Q: The target is a DUF6194 domain-containing protein.

Target sequence: MTETEILDHLRDLDDVVVQTAGPGDGSPEAAWGDSFATVGAGRSLAERGQPFTTVVTKDYPGFDAVSALSAPGRFRVNVQLDRATFRSSFGFAPREAGSHLDGIDFAESDVLLPHPTYAGQSWACVVLPGERTSDLLRDLVDRAHAAALARLARRAE

Starting minibinder sequence: SRNRGYRVKVRLNPQPDGTLQVIPQDLFDPDDDDDDDVDEEEVEEEFEEGLLEEIEKNGLEEVTKEILEEILRLFRKYIAWLKIMAVMFYVKL

The predicted pose of the binder on its target:
Amino acid sequence: MTETEILDHLRDLDDVVVQTAGPGDGSPEAAWGDSFATVGAGRSLAERGQPFTTVVTKDYPGFDAVSALSAPGRFRVNVQLDRATFRSSFGFAPREAGSHLDGIDFAESDVLLPHPTYAGQSWACVVLPGERTSDLLRDLVDRAHAAALARLARRAE
Amino acid sequence: SRNRGYRVKVRLNPQPDGTLQVIPQDLFDPDDDDDDDVDEEEVEEEFEEGLLEEIEKNGLEEVTKEILEEILRLFRKYIAWLKIMAVMFYVKL
């Protein structure tokens, strides 16, 4: 699964806005080149909630630099999981993540991993999705999308 | 579940080029279904508290009142983006 293929998949989802941070959109320059998917296509940036999926194309020194993303052609897809899916995927709950991240190779490609920074917030990630993870990742993204729509619907009530 | 008592942590990393890297952390609780109802004024107050603690902990005397006000201005500018993606920003010292 290429970067373009995941972005196109996200764009085809109901009520999704996919935005790549760049000059003129008010984003911090440090974020430029990264993409995020939110629900609520008729809403402003401030009114849309957290993204359910992001695509990161570079390392963030001192913050998020363990996936070797600054190497050419590397990207990481981040996806928010429900707590049950996170636990079934990794064998621990998100709140337990801090004691379970040691020894993980966060630069390994085509493997579902807890997010190196946001596993405690129930985020998972895949660097360079390939034959092993592309179908799983599509399913997880579709679930994250459904959960994001449900959260949006509760806010409108 | 409410946003009261959010603990917004921040890391401050002085850079060789004379800027300060500001990394907001732990903005939202993953177990809180109401995270979209975040009170931005309350989050800013928690961020400022964490900012002052980090300045004191690391002995960052070069962060004057004027620089602190600029960090808070940028935080307010970027708060919608901080809800959307993990971001950081830079302030000239």

A: All structures and outcomes here are computational predictions, not measurements.

Q: What does Leu27→Lys do in the binder's second strand?

A: It is predicted to be deleterious. Leu27 has no consistent target contact, yet the lysine variant cannot be placed reliably on the target. The contacts don't explain why.

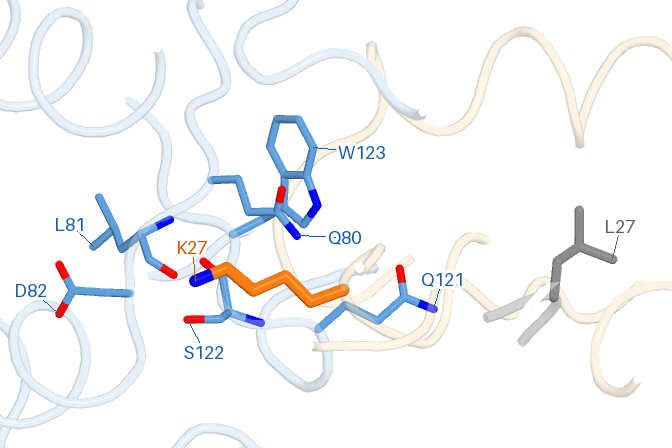
Leu27→Lys overlaid on the earlier pose near target Gln121 and Trp123, with the old side chain gray, the new one orange and target residues blue. Only one of the repeated predictions is pictured each time, with dashes for its possible hydrogen bonds; the text counts only contacts that most of the models share.

Q: And Trp81→Ser, in the binder's second helix?

A: Expect a weaker binder. Trp81 lies against target Ala21, Asp25 through Pro28, Phe36 and Leu45. With serine, no dependable binding arrangement emerges, probably because so small a side chain cannot cover that largely nonpolar surface.

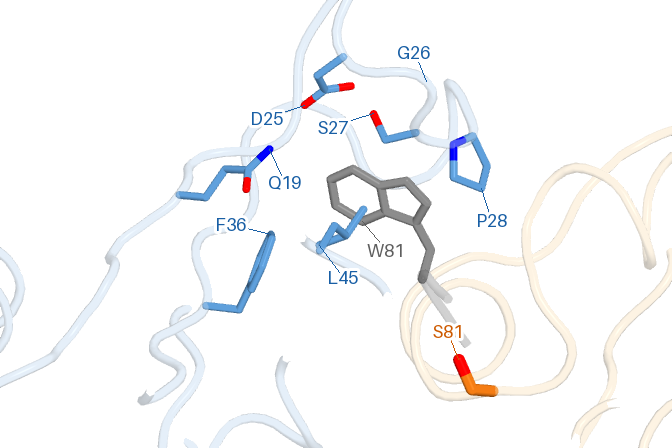
Trp81→Ser overlaid on the earlier pose, with target Pro28, Phe36 and Leu45.

Q: What about Asp31→Gln, in the binder's acidic loop?

A: The prediction is neutral. Asp31 has no regular partner, while glutamine touches target Gln121 and hydrogen-bonds to its backbone, to no evident advantage.

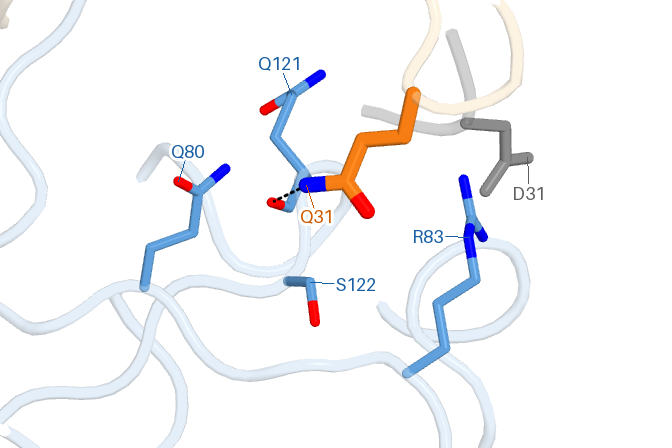
Asp31→Gln near target Arg83 and Gln121.

Q: And Asp36→Gln, further along that loop?

A: Predicted binding is about the same. Glutamine still rests against target Arg155 but gives up aspartate's salt bridge to it, suggesting that this charge pair is dispensable.

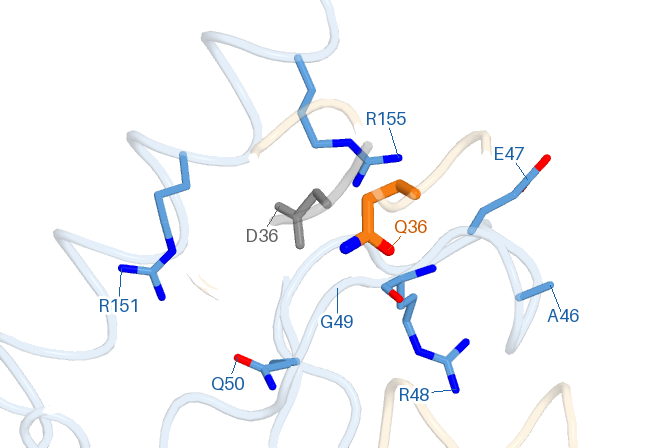
Asp36→Gln with target Gln50, Arg151 and Arg155.

Q: Back in the second strand, how does Leu27→Ala fare?

A: It is expected to be a weaker binder. As with lysine, its placement is uncertain, although leucine has no persistent target contact to lose. Perhaps leucine's hydrophobic bulk supports the binder's own structure.

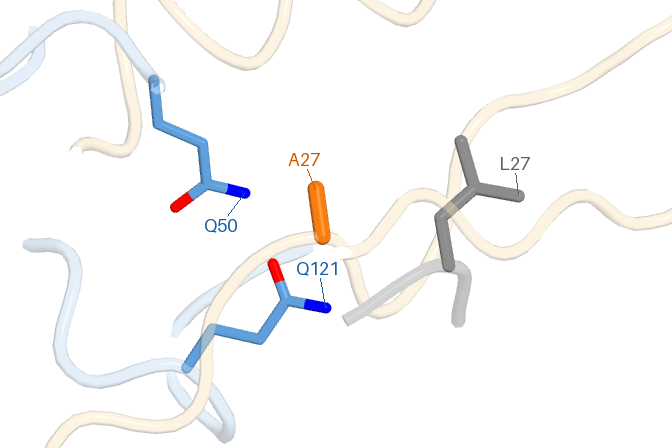
Leu27→Ala overlaid on the earlier pose, beside target Gln50 and Gln121.

Q: What happens with Tyr78→Phe, in the second helix?

A: The substitution is predicted to be deleterious. Tyr78 sits against target Ser27 and Pro28, and removing its hydroxyl leaves no trustworthy model of the complex. The hydroxyl seems to matter, though no hydrogen bond to the target accounts for it.

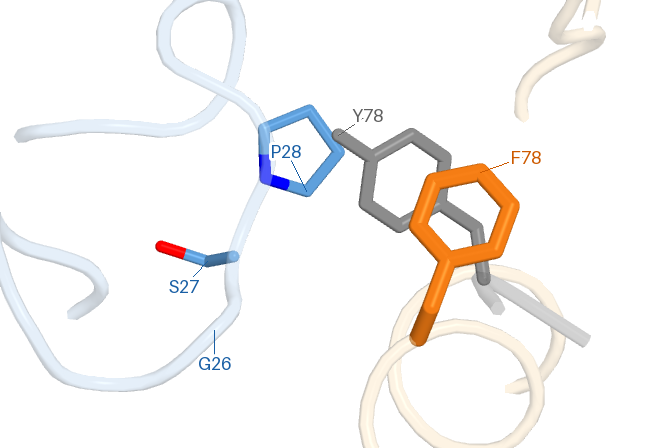
Tyr78→Phe beside target Gly26, Ser27 and Pro28.

Q: And Met85→Phe, in the loop after that helix?

A: This is predicted to be beneficial, and the variant replaces the starting design as the running best. Methionine touches target Asp34 and Phe36, whereas phenylalanine meets Thr54, Tyr118 and Trp123. Binder Ala86 loses its contact with target Tyr118. The new ring plausibly suits these aromatic neighbours better than a flexible chain does.

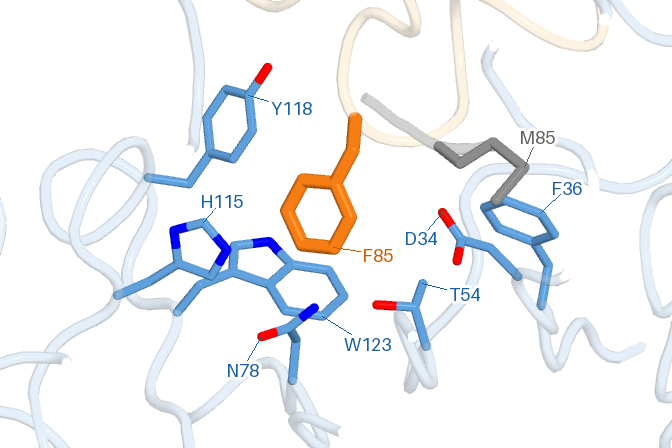
Met85→Phe among target Phe36, Thr54, Tyr118 and Trp123.

Q: With Phe85 in place, what does Asp33→Asn do in the acidic loop?

A: It comes out neutral in the prediction and is not kept. Uncharged asparagine loses the salt bridge to target Arg83, while binder Phe85 picks up target His115.

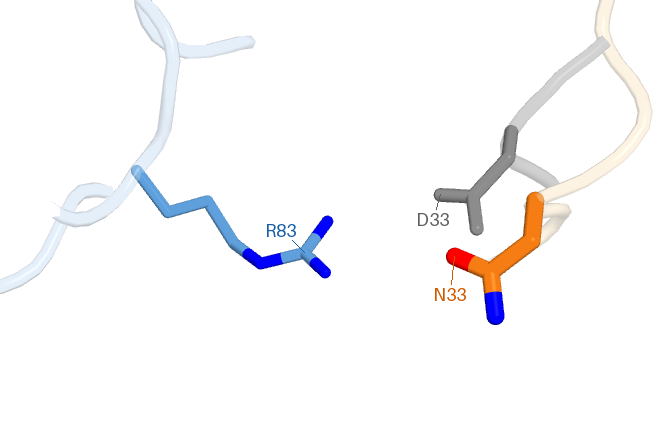
Asp33→Asn near target Arg83.

Q: How about Tyr78→Ile, in the second helix?

A: A much weaker binder is expected. Tyrosine's fit against target Ser27 and Pro28 gives way to an uncertain placement. Taken with the phenylalanine variant, this suggests that both ring and hydroxyl contribute. Isoleucine's branching near the backbone may also suit the helix poorly.

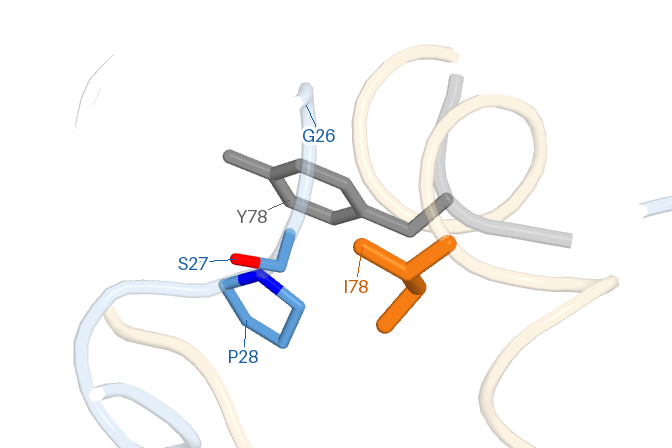
Tyr78→Ile beside target Gly26, Ser27 and Pro28.

Q: And Gln21→Leu, in the second strand?

A: It is predicted to be deleterious. Glutamine hydrogen-bonds to the backbone of target Pro61, whereas leucine merely touches Gly62. Binder Arg11 also loses its bond to that glycine's backbone, and a new one from binder Asn13 apparently doesn't compensate. This target loop seems to prefer a polar partner.

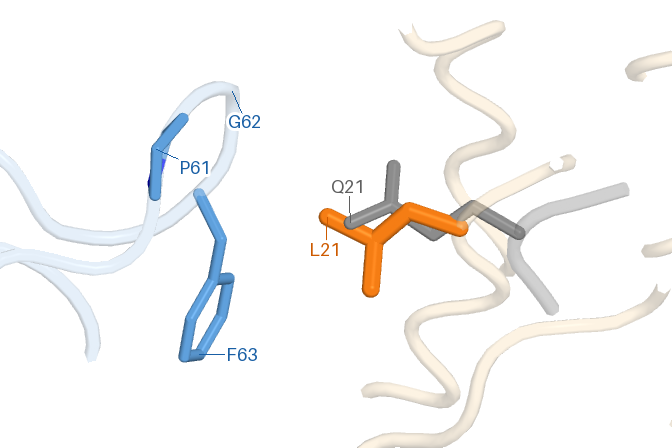
Gln21→Leu with target Pro61, Gly62 and Phe63.

Q: What does Ile84→Tyr do at the end of the second helix?

A: It is predicted to be strongly beneficial and joins Phe85 in the running best. Tyrosine keeps isoleucine's contacts with target Phe36 and Pro51 and adds Thr38 and Leu45, so its longer reach probably fills the site better. Elsewhere, binder Lys83 gains a hydrogen bond to the backbone of target Arg48, and binder Asp29 a salt bridge to target Arg83.

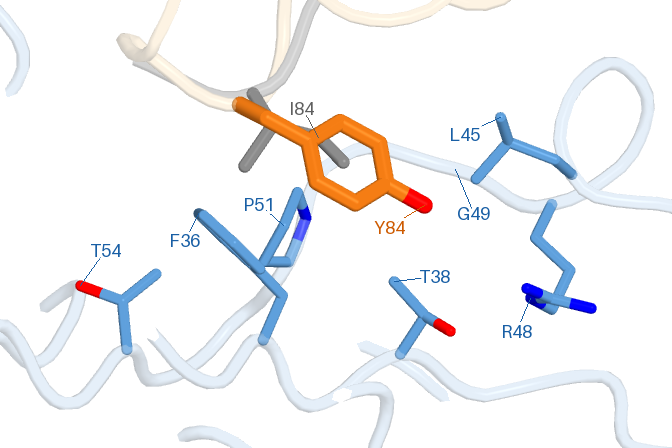
Ile84→Tyr among target Phe36, Thr38, Leu45 and Pro51.

Q: And Asp26→Leu, in the second strand?

A: A stronger binder is expected, so Leu26 is carried forward too. The backbone of Asp26 hydrogen-bonds to target Gln121, while leucine has no lasting target contact. The gain may be indirect: binder Gln25 now hydrogen-bonds to target Tyr118, and binder Leu27 settles against target Tyr118 and Gln121. Leucine generally favors strands more than aspartate does, which could help position them.

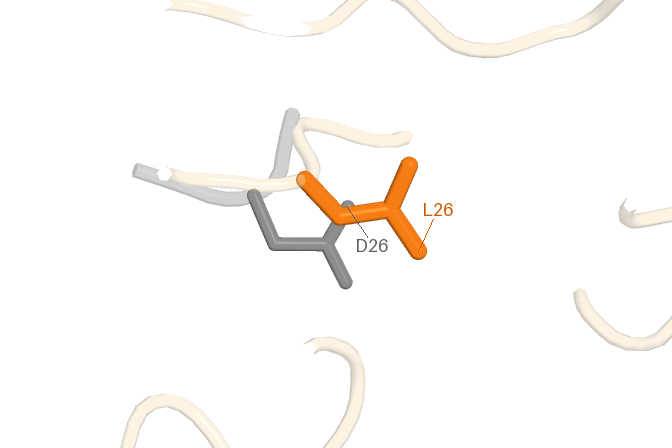
Asp26→Leu, with no target residue close enough to be drawn.

Q: What about Asp37→Glu, in the acidic loop?

A: The predicted effect is neutral, leaving the running best unchanged. Aspartate has no stable partner, and the longer glutamate reaches target Arg155 to form a salt bridge. However, binder Asp29 loses its bridge to target Arg95, possibly offsetting the gain.

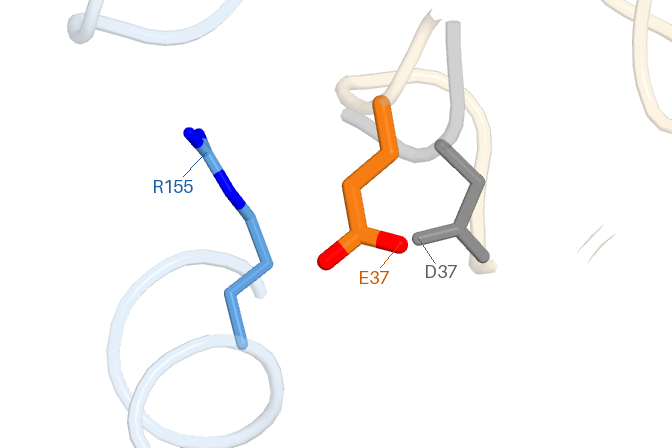
Asp37→Glu near target Arg155.

Q: And Arg11→Lys, in the first strand?

A: It is expected to bind about as well. Both side chains hydrogen-bond to the backbone of target Gly62, so either long, positive donor appears to serve.

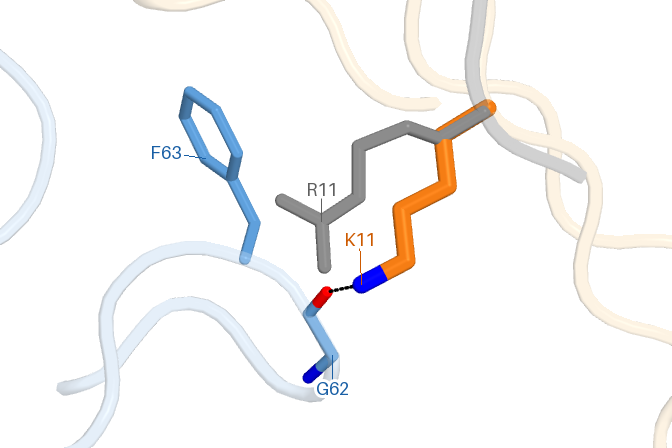
Arg11→Lys beside target Gly62 and Phe63.

Q: How does Ala80→Pro fare in the second helix?

A: It is predicted to be neutral. Alanine nestles against target Leu45 and Ala46, whereas proline only grazes Leu45. That small patch of contact may contribute little.

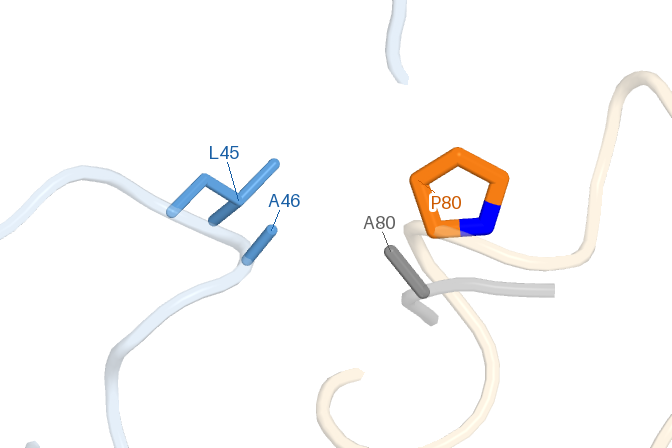
Ala80→Pro with target Leu45 and Ala46.

Q: What happens with Asp35→Glu, in the acidic loop?

A: Little change in binding is predicted. Aspartate's salt bridges to target Arg151 and Arg155 disappear, as does its hydrogen bond to the Gln50 backbone. Binder Asp36 takes up contacts with target Gln50 and Arg151, suggesting that neighbours in this loop can cover for one another.

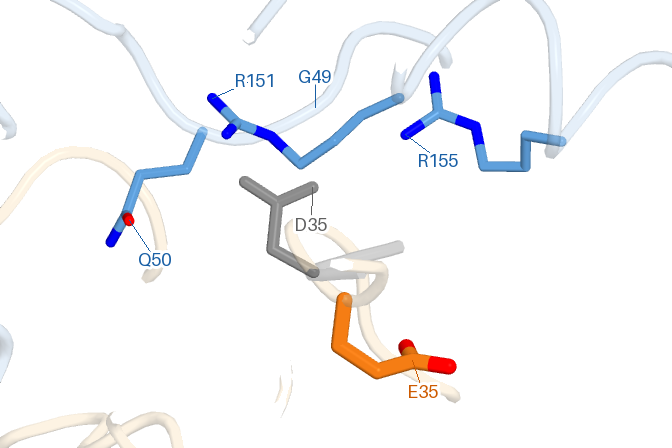
Asp35→Glu near target Gln50, Arg151 and Arg155.

Q: And Tyr84→Arg, in the second helix?

A: This is predicted to be neutral, so tyrosine stays. Arginine loses target Thr38 but keeps Phe36, Leu45 and Pro51, and hydrogen-bonds to the Leu45 backbone. It also brings a positive charge close to target Arg48. Reach therefore seems more important here than an aromatic ring.

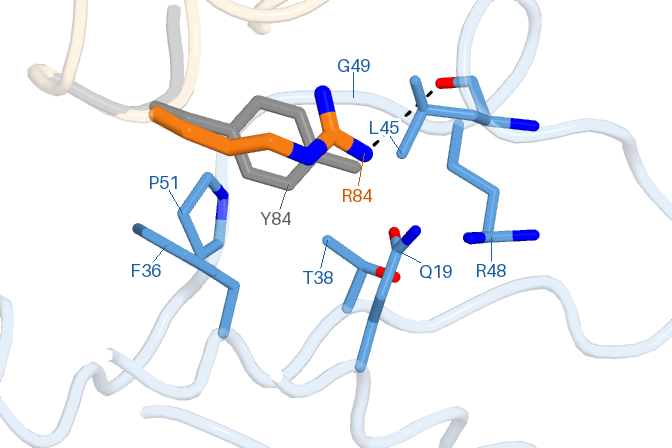
Tyr84→Arg among target Phe36, Leu45, Arg48 and Pro51.

Q: What does Met88→Ala do in the loop after that helix?

A: The variant is expected to be a weaker binder. Methionine touches target Ala30 and Tyr60, which alanine is presumably too short to reach. Binder Lys83 also lets go of target Gln50, and extra contacts by binder Phe85 apparently don't make up the difference.

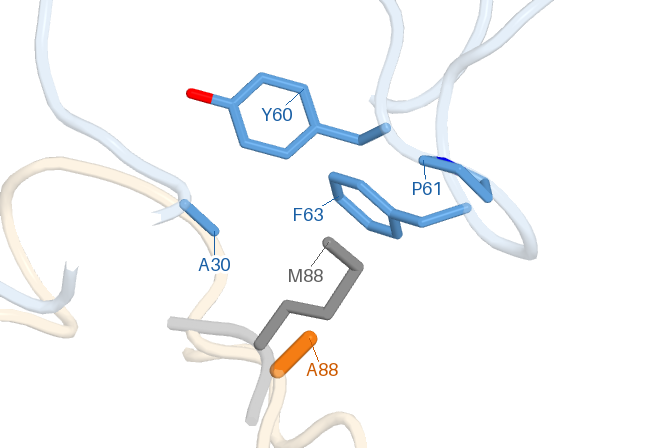
Met88→Ala with target Ala30, Tyr60 and Phe63.

Q: Which design is best overall?

A: The one combining Met85→Phe, Ile84→Tyr and Asp26→Leu. It is expected to be a much stronger binder than the start, and its interface is modelled with confidence.

Final sequence: SRNRGYRVKVRLNPQPDGTLQVIPQLLFDPDDDDDDDVDEEEVEEEFEEGLLEEIEKNGLEEVTKEILEEILRLFRKYIAWLKYFAVMFYVKL

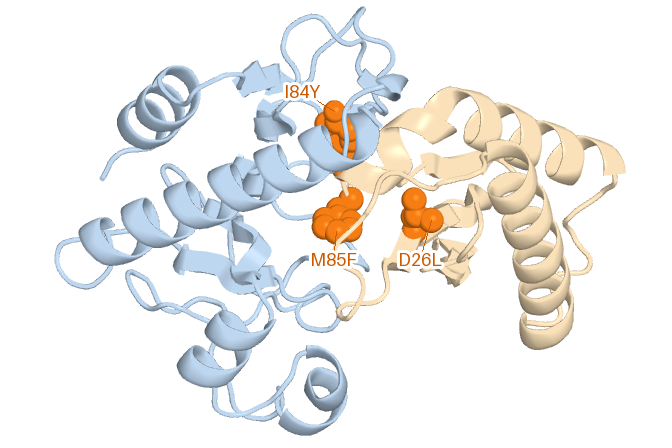
The whole final complex, with the target pale blue, the binder pale orange and the side chains that differ from the start as orange spheres.

Q: What does this target want from a binder?

A: The predictions favor large side chains in and just after the binder's second helix. These are Tyr78 against target Ser27 and Pro28, Trp81 across target Pro28, Phe36 and Leu45, and a long residue at 84, tyrosine or arginine, reaching target Leu45 and Pro51. They also favor aromatic Phe85 beside target Tyr118 and Trp123, and Met88 extending to target Ala30 and Tyr60.

In the binder's strands, they favor hydrogen-bond donors at 11 and 21 for the backbone of target Gly62 and Pro61, and leucines at 26 and 27. The acidic loop complements the target's arginines, though none of the single substitutions there makes a clear difference. The changes to avoid are shrinking binder Trp81 or Met88, stripping Tyr78 of its hydroxyl or ring, making Gln21 nonpolar, and making Leu27 small or charged.